# Reading a minibinder's interface with a phosphate-binding protein

The surface covered by the starting binder was largely helical, with aromatic and aliphatic side chains set among lysines and arginines. It belongs to the substrate-binding protein of an ABC-type phosphate transport system from Pseudoteredinibacter. All structures and outcomes here were computed, with each change's effect inferred from predicted complexes and nothing measured.

Target: MQKISTKVDPDFPGGFQRWLRLSATSFFLALLCIVSHAASSDHGIAVIANQQVDAASLSPTRLKSIFGMRTTTWKNGQPIRVFVLKDNNPLHVRFTKDVLQTYPYNLRRIWERRVYSGTGLAPTVVNSEGEMLKLIAETDNAIGYIQHHNIDQNVKVLEIR

Starting binder: MNVTLSDLRLFANMLAMGEEAFRDLDEQGGAAAVSEEEKEQYYREAYEQFMRDLEEKARQQQQ

Modelled complex:
């Protein structure tokens, strides 16, 4: 069993820079090798969109940009309507960790900064998968997610490739 | 405690998402720019959240 905690020399201003630098070179090189290995898999979670959305697939990078509220329009220029479950919802926790590769709190921090700076909007929060399905089906340009076994015919599934 | 490939990918992406967000805000300029202290806090919280997740996984494996 490997101990993760490592003594760090704090001789540099800014705490993030000190601990990040000491592990950065090895960590960065390992991550580069690992990234070429990434395989997209169906984690039992489907990304869903309104039938009107003119896309069949999204890259993982584009998906992360959409849910991070950095990509705000579809290719046709129409505004993306992003729907999410509450931060403590187990499906949301799984989606953010397994698909977006972040945690709910850290993702919300990103949204809040854009809202407070006046440069963006937060996603619309829904209370259940049933509400997610209903709102995605009824809302042009909408995107969200659901457990794969709960998909119905009223929404389209986007492939993540 | 074992750190998996998936764990490393998660942490790397949290850092990248923060960098992308800060770069985008800095490019917009003015009041949108993010202070170095705020960036540092984000990265510290990301590290702490990651470490808590690893510790919780270890605790669950011992039940």
């Amino acid at each position: 069993m490997q101990k993760i905690s490592t003594k760090v020399d704090p001789d540099f201003p800014g705490g993030f820079q000190r601990w990040l630098r000491l592990s950065a070179t090895s960590f960065f090189l390992a991550l580069l090798c690992i990234v070429s290995h990434a395989a997209s898999s169906d984690h039992g979670i489907a990304v869903i969109a309104n039938q009107q959305v003119d896309a069949a697939s999204l890259s993982p990078t584009r998906l992360k940009s959409i849910f991070g509220m950095r990509t705000t329009t579809w290719k046709n220029g129409q505004p993306i309507r992003v729907f999410v479950l509450k931060d403590n919802n187990p499906l949301h926790v799984r989606f953010t960790k397994d698909v977006l590769q972040t945690y709910p709190y850290n993702l919300r921090r990103i949204w809040e900064r854009r809202v407070y700076s006046g440069t963006g909007l937060a996603p619309t929060v829904v209370n259940s998968e049933g509400e997610m399905l209903k709102l995605i089906a009824e809302t042009d340009n909408a995107i969200g997610y659901i457990q794969h076994h709960n998909i119905d015919q009223n929404v389209k599934v986007l492939e993540i490739r | 405690m074992n750190v998996t490939l998936s764990d490393l990918r998660l942490f790397a992406n949290m850092l990248a998402m923060g960098e992308e967000a800060f770069r985008d805000l800095d490019e917009q300029g003015g009041a949108a720019a993010v202070s170095e202290e705020e960036k540092e806090q984000y990265y510290r919280e990301a590290y702490e959240q990651f470490m808590r997740d690893l510790e919780e996984k270890a605790r669950q494996q011992q039940q």

The 63-residue binder began with two helices against the target. The first ran from the target's Q101–Y103 loop past I110 to R114, and the second offered acidic side chains to the target's K97, R109 and R113. Each round changed the running best, initially this design.

## 1. N13->L/Y42->N

The complex with N13->L/Y42->N was predicted to be far weaker than the starting one. Binder N13 had hydrogen-bonded to the target's K64 and L100–Q101 backbone, while binder Y42 lay against target I110. Leucine cannot make those side-chain bonds and asparagine offers little hydrophobic surface, but the variant could not be placed reliably, and either change could have been responsible.

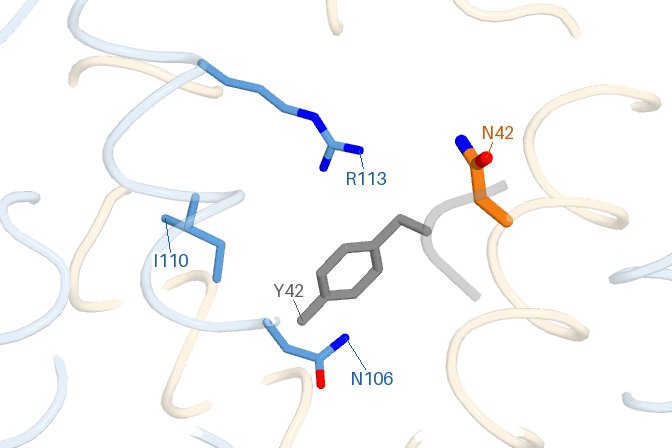
Y42->N (old side chain gray, new orange) laid onto the earlier pose, beside target N106, I110 and R113 (blue). Throughout, dashed lines are the polar contacts of just the one model drawn; the text counts only contacts that most of the models share.

## 2. N13->R

Taken alone, N13->R was predicted to weaken binding. The arginine still hydrogen-bonded to target Q101, but lost the bonds to K64 and the L100 backbone, and the binder shifted. Its positive charge sat close to K64, so repulsion probably contributed.

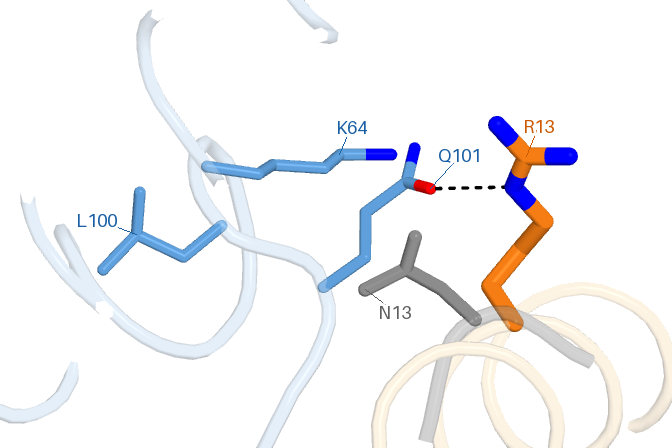
N13->R with target K64, L100 and Q101.

## 3. F22->M/R44->K

F22->M/R44->K had essentially no predicted effect. Neither position held a lasting contact with the target before or after, although the pose moved and binder D24 reached target R70.

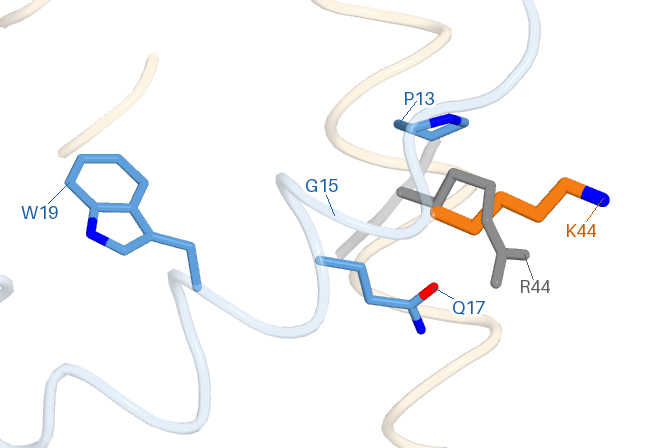
R44->K with target P13, G15, Q17 and W19.

## 4. F22->V/A32->L

The modelled complex with F22->V/A32->L was much weaker than the running best and had no dependable pose. Binder A32, in the loop, had only grazed target S117 and T119, and F22 had no persistent contact. Leucine may have crowded the loop, or the β-branched valine may have unsettled the first helix, but the contacts did not settle the matter.

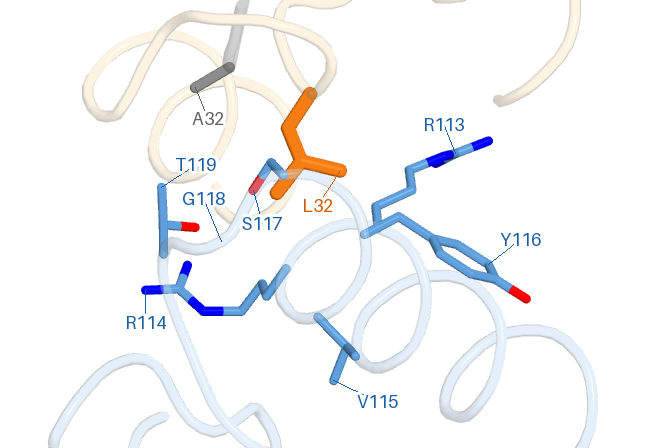
A32->L laid onto the earlier pose, beside target R113 through T119.

## 5. L10->F

On its own, L10->F was predicted to bind far more tightly, and it became the running best. The leucine had rested against target Q101, T102 and Y103. Phenylalanine kept those neighbors and reached K97, probably because a broad ring covers this loop more fully. The binder also shifted, and its Q28 gained a hydrogen bond to target T119.

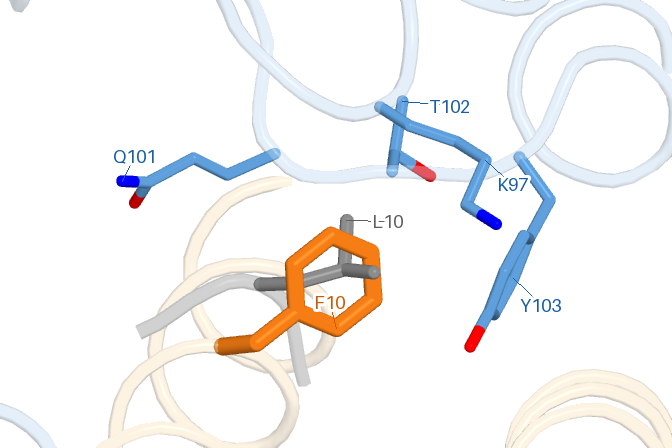
L10->F with target K97, Q101, T102 and Y103.

## 6. L25->E

L25->E was strongly unfavorable in the prediction. Binder L25 had lain against target R113 and R114. Glutamate formed a salt bridge with R113 and a hydrogen bond to the R114 backbone, while binder Q28 lost its bond to T119. Arginine has a long hydrocarbon stem, and covering it was apparently worth more than pairing with its charge.

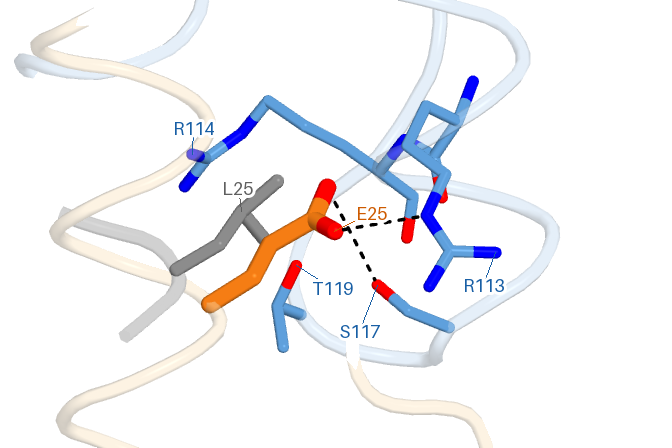
L25->E with target R113, R114, S117 and T119.

## 7. F11->I/Q41->D

The complex with F11->I/Q41->D was computed to be about as tight as the running best. Binder position 11 stayed clear of the target, and position 41 only brushed target R109 with either side chain. Elsewhere, new hydrogen bonds may have offset the lost salt bridge from binder E45 to R109.

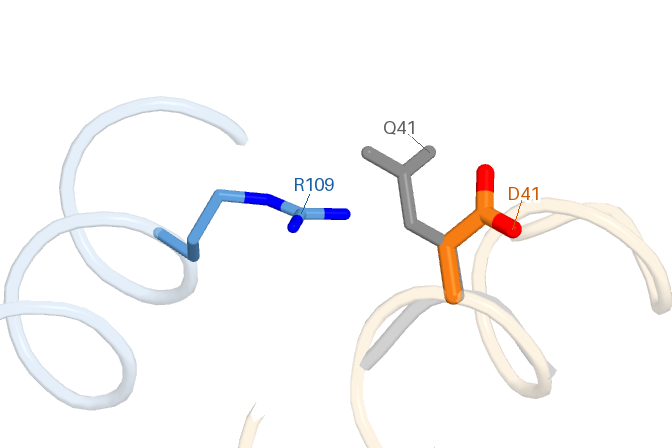
Q41->D near target R109, with the old binder laid onto the new pose.

## 8. L8->I

By itself, L8->I left predicted binding about the same. Neither isomer engaged the target from this spot on the first helix.

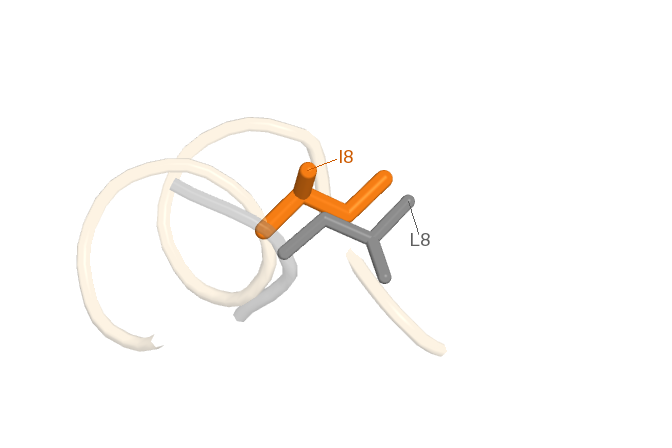
L8->I, with no target residue close enough to draw.

## 9. E40->M

E40->M was neutral in the model. Removing this charge from the second helix neither made nor broke a stable target contact.

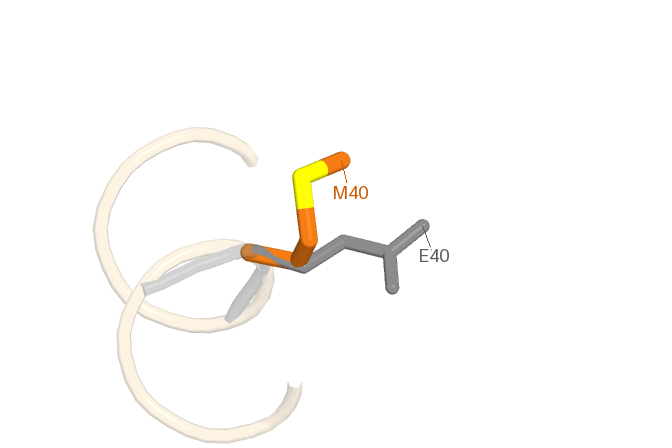
E40->M, with the old binder laid onto the new pose and no target residue near enough to draw.

## 10. L8->F

The L8->F complex was expected to hold about as tightly as the running best. Even the larger ring found no regular partner, although binder Y42 picked up target R109.

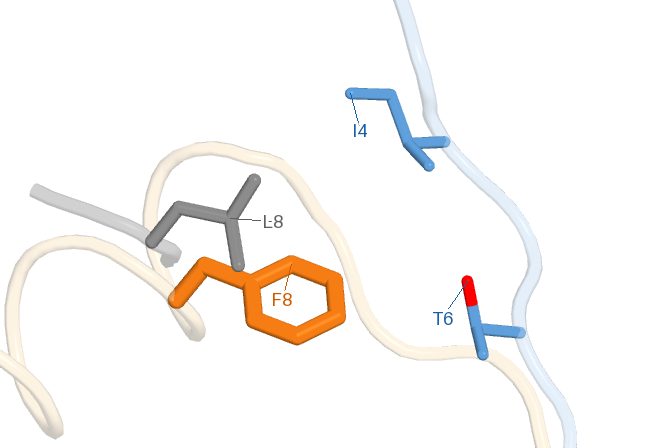
L8->F with target I4 and T6.

## 11. R9->I/E55->W

Taken together, R9->I/E55->W left predicted affinity much as it was. Binder I9 touched target V35, a contact the arginine had lacked, while position 55 remained free. That peripheral hydrophobic contact seemed to add little.

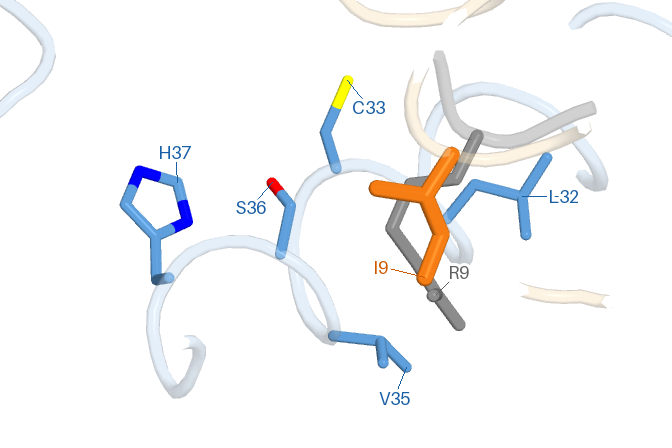
R9->I with target L32, C33, V35, S36 and H37.

## 12. E40->Y

E40->Y made no appreciable computed difference. Like methionine, tyrosine found no lasting hold on the target. Target R109 simply exchanged salt-bridge partners, from binder E45 to E38.

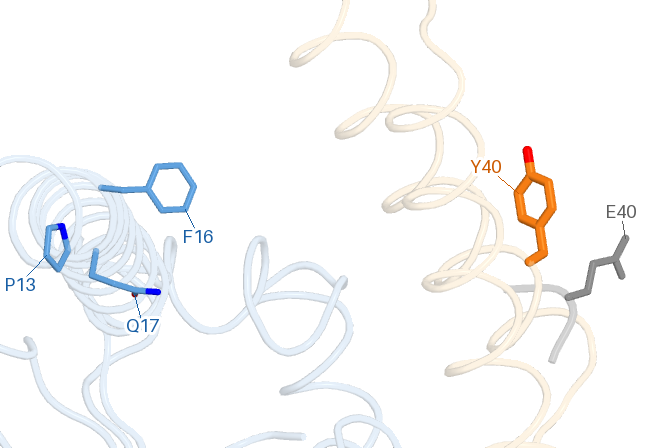
E40->Y with target P13, F16 and Q17.

## 13. Y42->F/Q49->D

The complex with Y42->F/Q49->D was predicted to match the running best. Binder F42 kept the tyrosine's contacts with target N106 and I110, suggesting that the hydroxyl was dispensable. Binder D49 stayed against target Y103 and added a salt bridge to R109, with no net benefit for the pair.

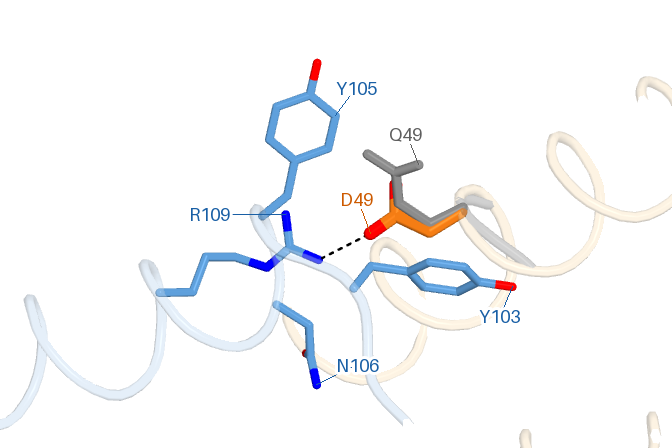
Q49->D with target Y103, Y105, N106 and R109, the old binder laid onto the new pose.

## 14. M17->F

Alone, M17->F was predicted to tighten binding, and it joined F10 in the running best. Methionine had touched target T102, whereas the ring also reached K64 and L107. It probably filled the space between the lysine stem and the leucine better than the slender methionine could. Binder F22 also came against target I110.

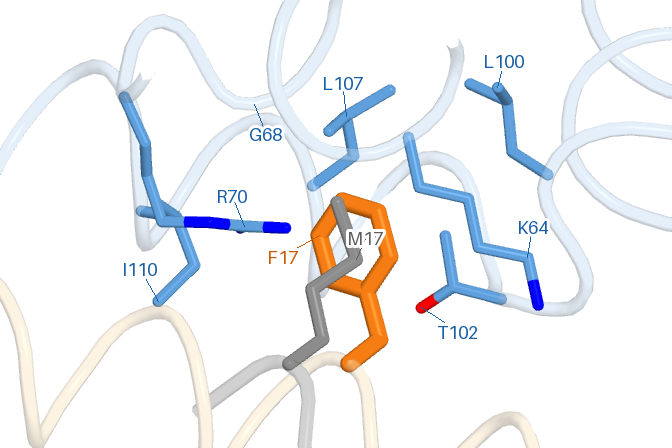
M17->F with target K64, G68, T102, L107 and I110.

## 15. A21->F/V34->L

A21->F/V34->L was strongly unfavorable for predicted binding. Binder F21 extended the alanine's contact with target I110 to R114, and L34, in the loop, pressed against R113, which valine had only skimmed. However, binder F22 and Y42 lost I110, and L25 lost R114. The added bulk may have displaced existing packing, though neither change could be singled out.

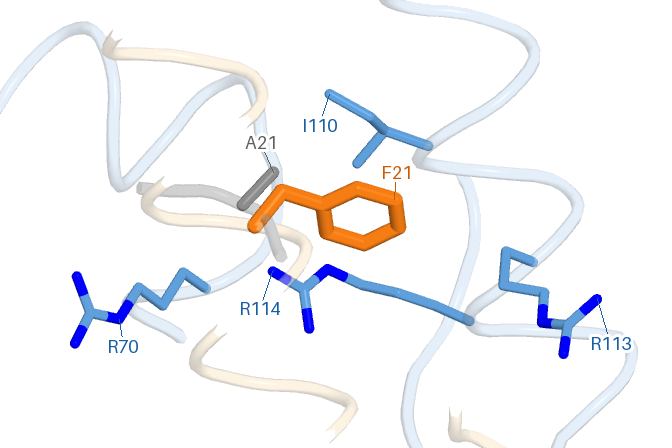
A21->F with target R70, I110, R113 and R114.

## 16. G18->L/A21->F

The complex with G18->L/A21->F was predicted to be tighter, and both changes entered the running best. Binder L18 reached target I110, where glycine had made no lasting contact, and F21 spread from I110 across R113 and R114 as the pose shifted. Leucine also favors a helix more than glycine does. Since F21 appeared in the previous round too, its value may depend on its neighbors, and neither change earned the credit alone.

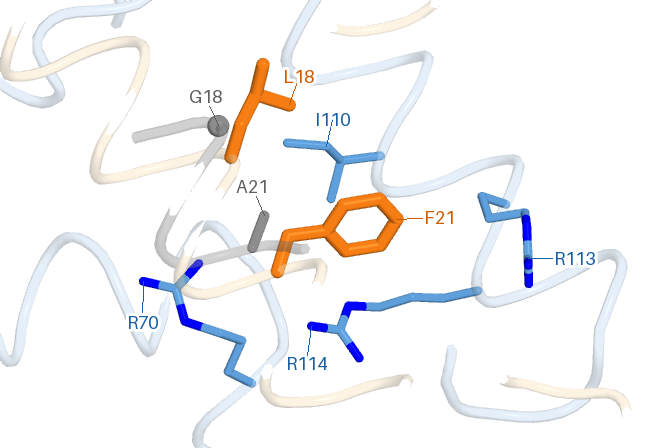
G18->L/A21->F with target R70, I110, R113 and R114.

## 17. E40->D

In isolation, E40->D left expected binding about the same. Binder E40 had by now come against target Q17, and the shorter aspartate gave that contact up, apparently at little cost.

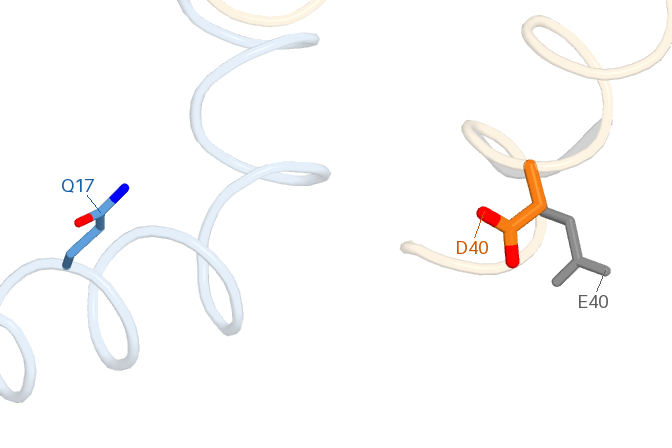
E40->D with target Q17.

## 18. K57->W

K57->W was unfavorable in the prediction. Neither side chain engaged the target consistently, yet the binder moved, its M14 and Q49 losing target N106 and its E45 losing packing against R109. The contacts did not reveal why.

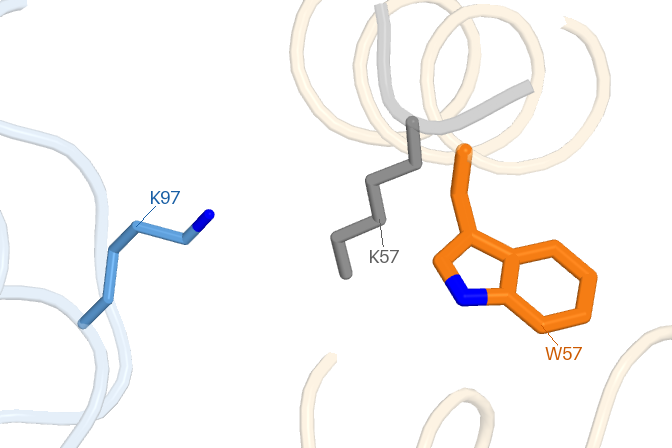
K57->W with target K97.

## The resulting design and its interface

The best design came from round 16 and carried L10->F/M17->F/G18->L/A21->F. Its modelled interface was confident, and it was predicted to bind far more tightly than the start.

Final binder: MNVTLSDLRFFANMLAFLEEFFRDLDEQGGAAAVSEEEKEQYYREAYEQFMRDLEEKARQQQQ

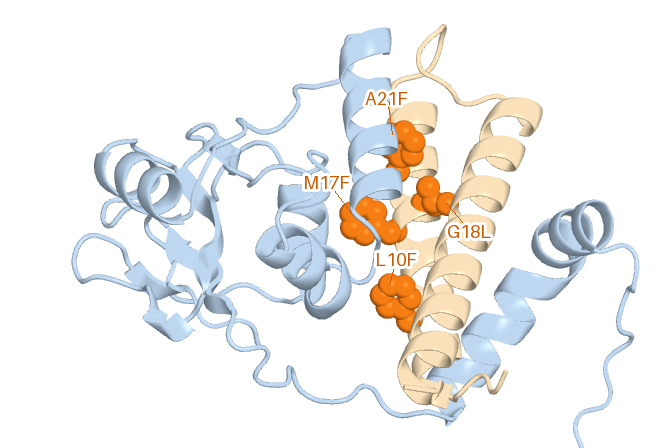
The final complex, target pale blue and binder pale orange, with side chains that differ from the start as orange spheres.

The predictions favored hydrophobic coverage from the binder's first helix, despite the target's positive charge. The clearest cases were phenylalanine at 10, over target K97 and Q101–Y103, and at 17, among target K64, G68, L107 and I110. Binder L18 and F21 were favored as a pair around target I110, R113 and R114, with leucine at 25 beside R113.

Among polar contacts, the predictions favored asparagine at binder 13, beside target Q101. Binder D24, E38, E45 and D53 paired with target R114, R113, R109 and K97 respectively, though none was changed to test its worth. Binder 42 accepted either tyrosine or phenylalanine, and positions 8 and 40 tolerated every replacement tried.

The predictions argued against arginine at binder 13, glutamate at 25 and tryptophan at 57. Larger loop residues at 32 and 34 were suspect too, although each was tried only alongside another change. Added salt bridges brought no predicted gain, whereas every improvement extended nonpolar contact along the first helix.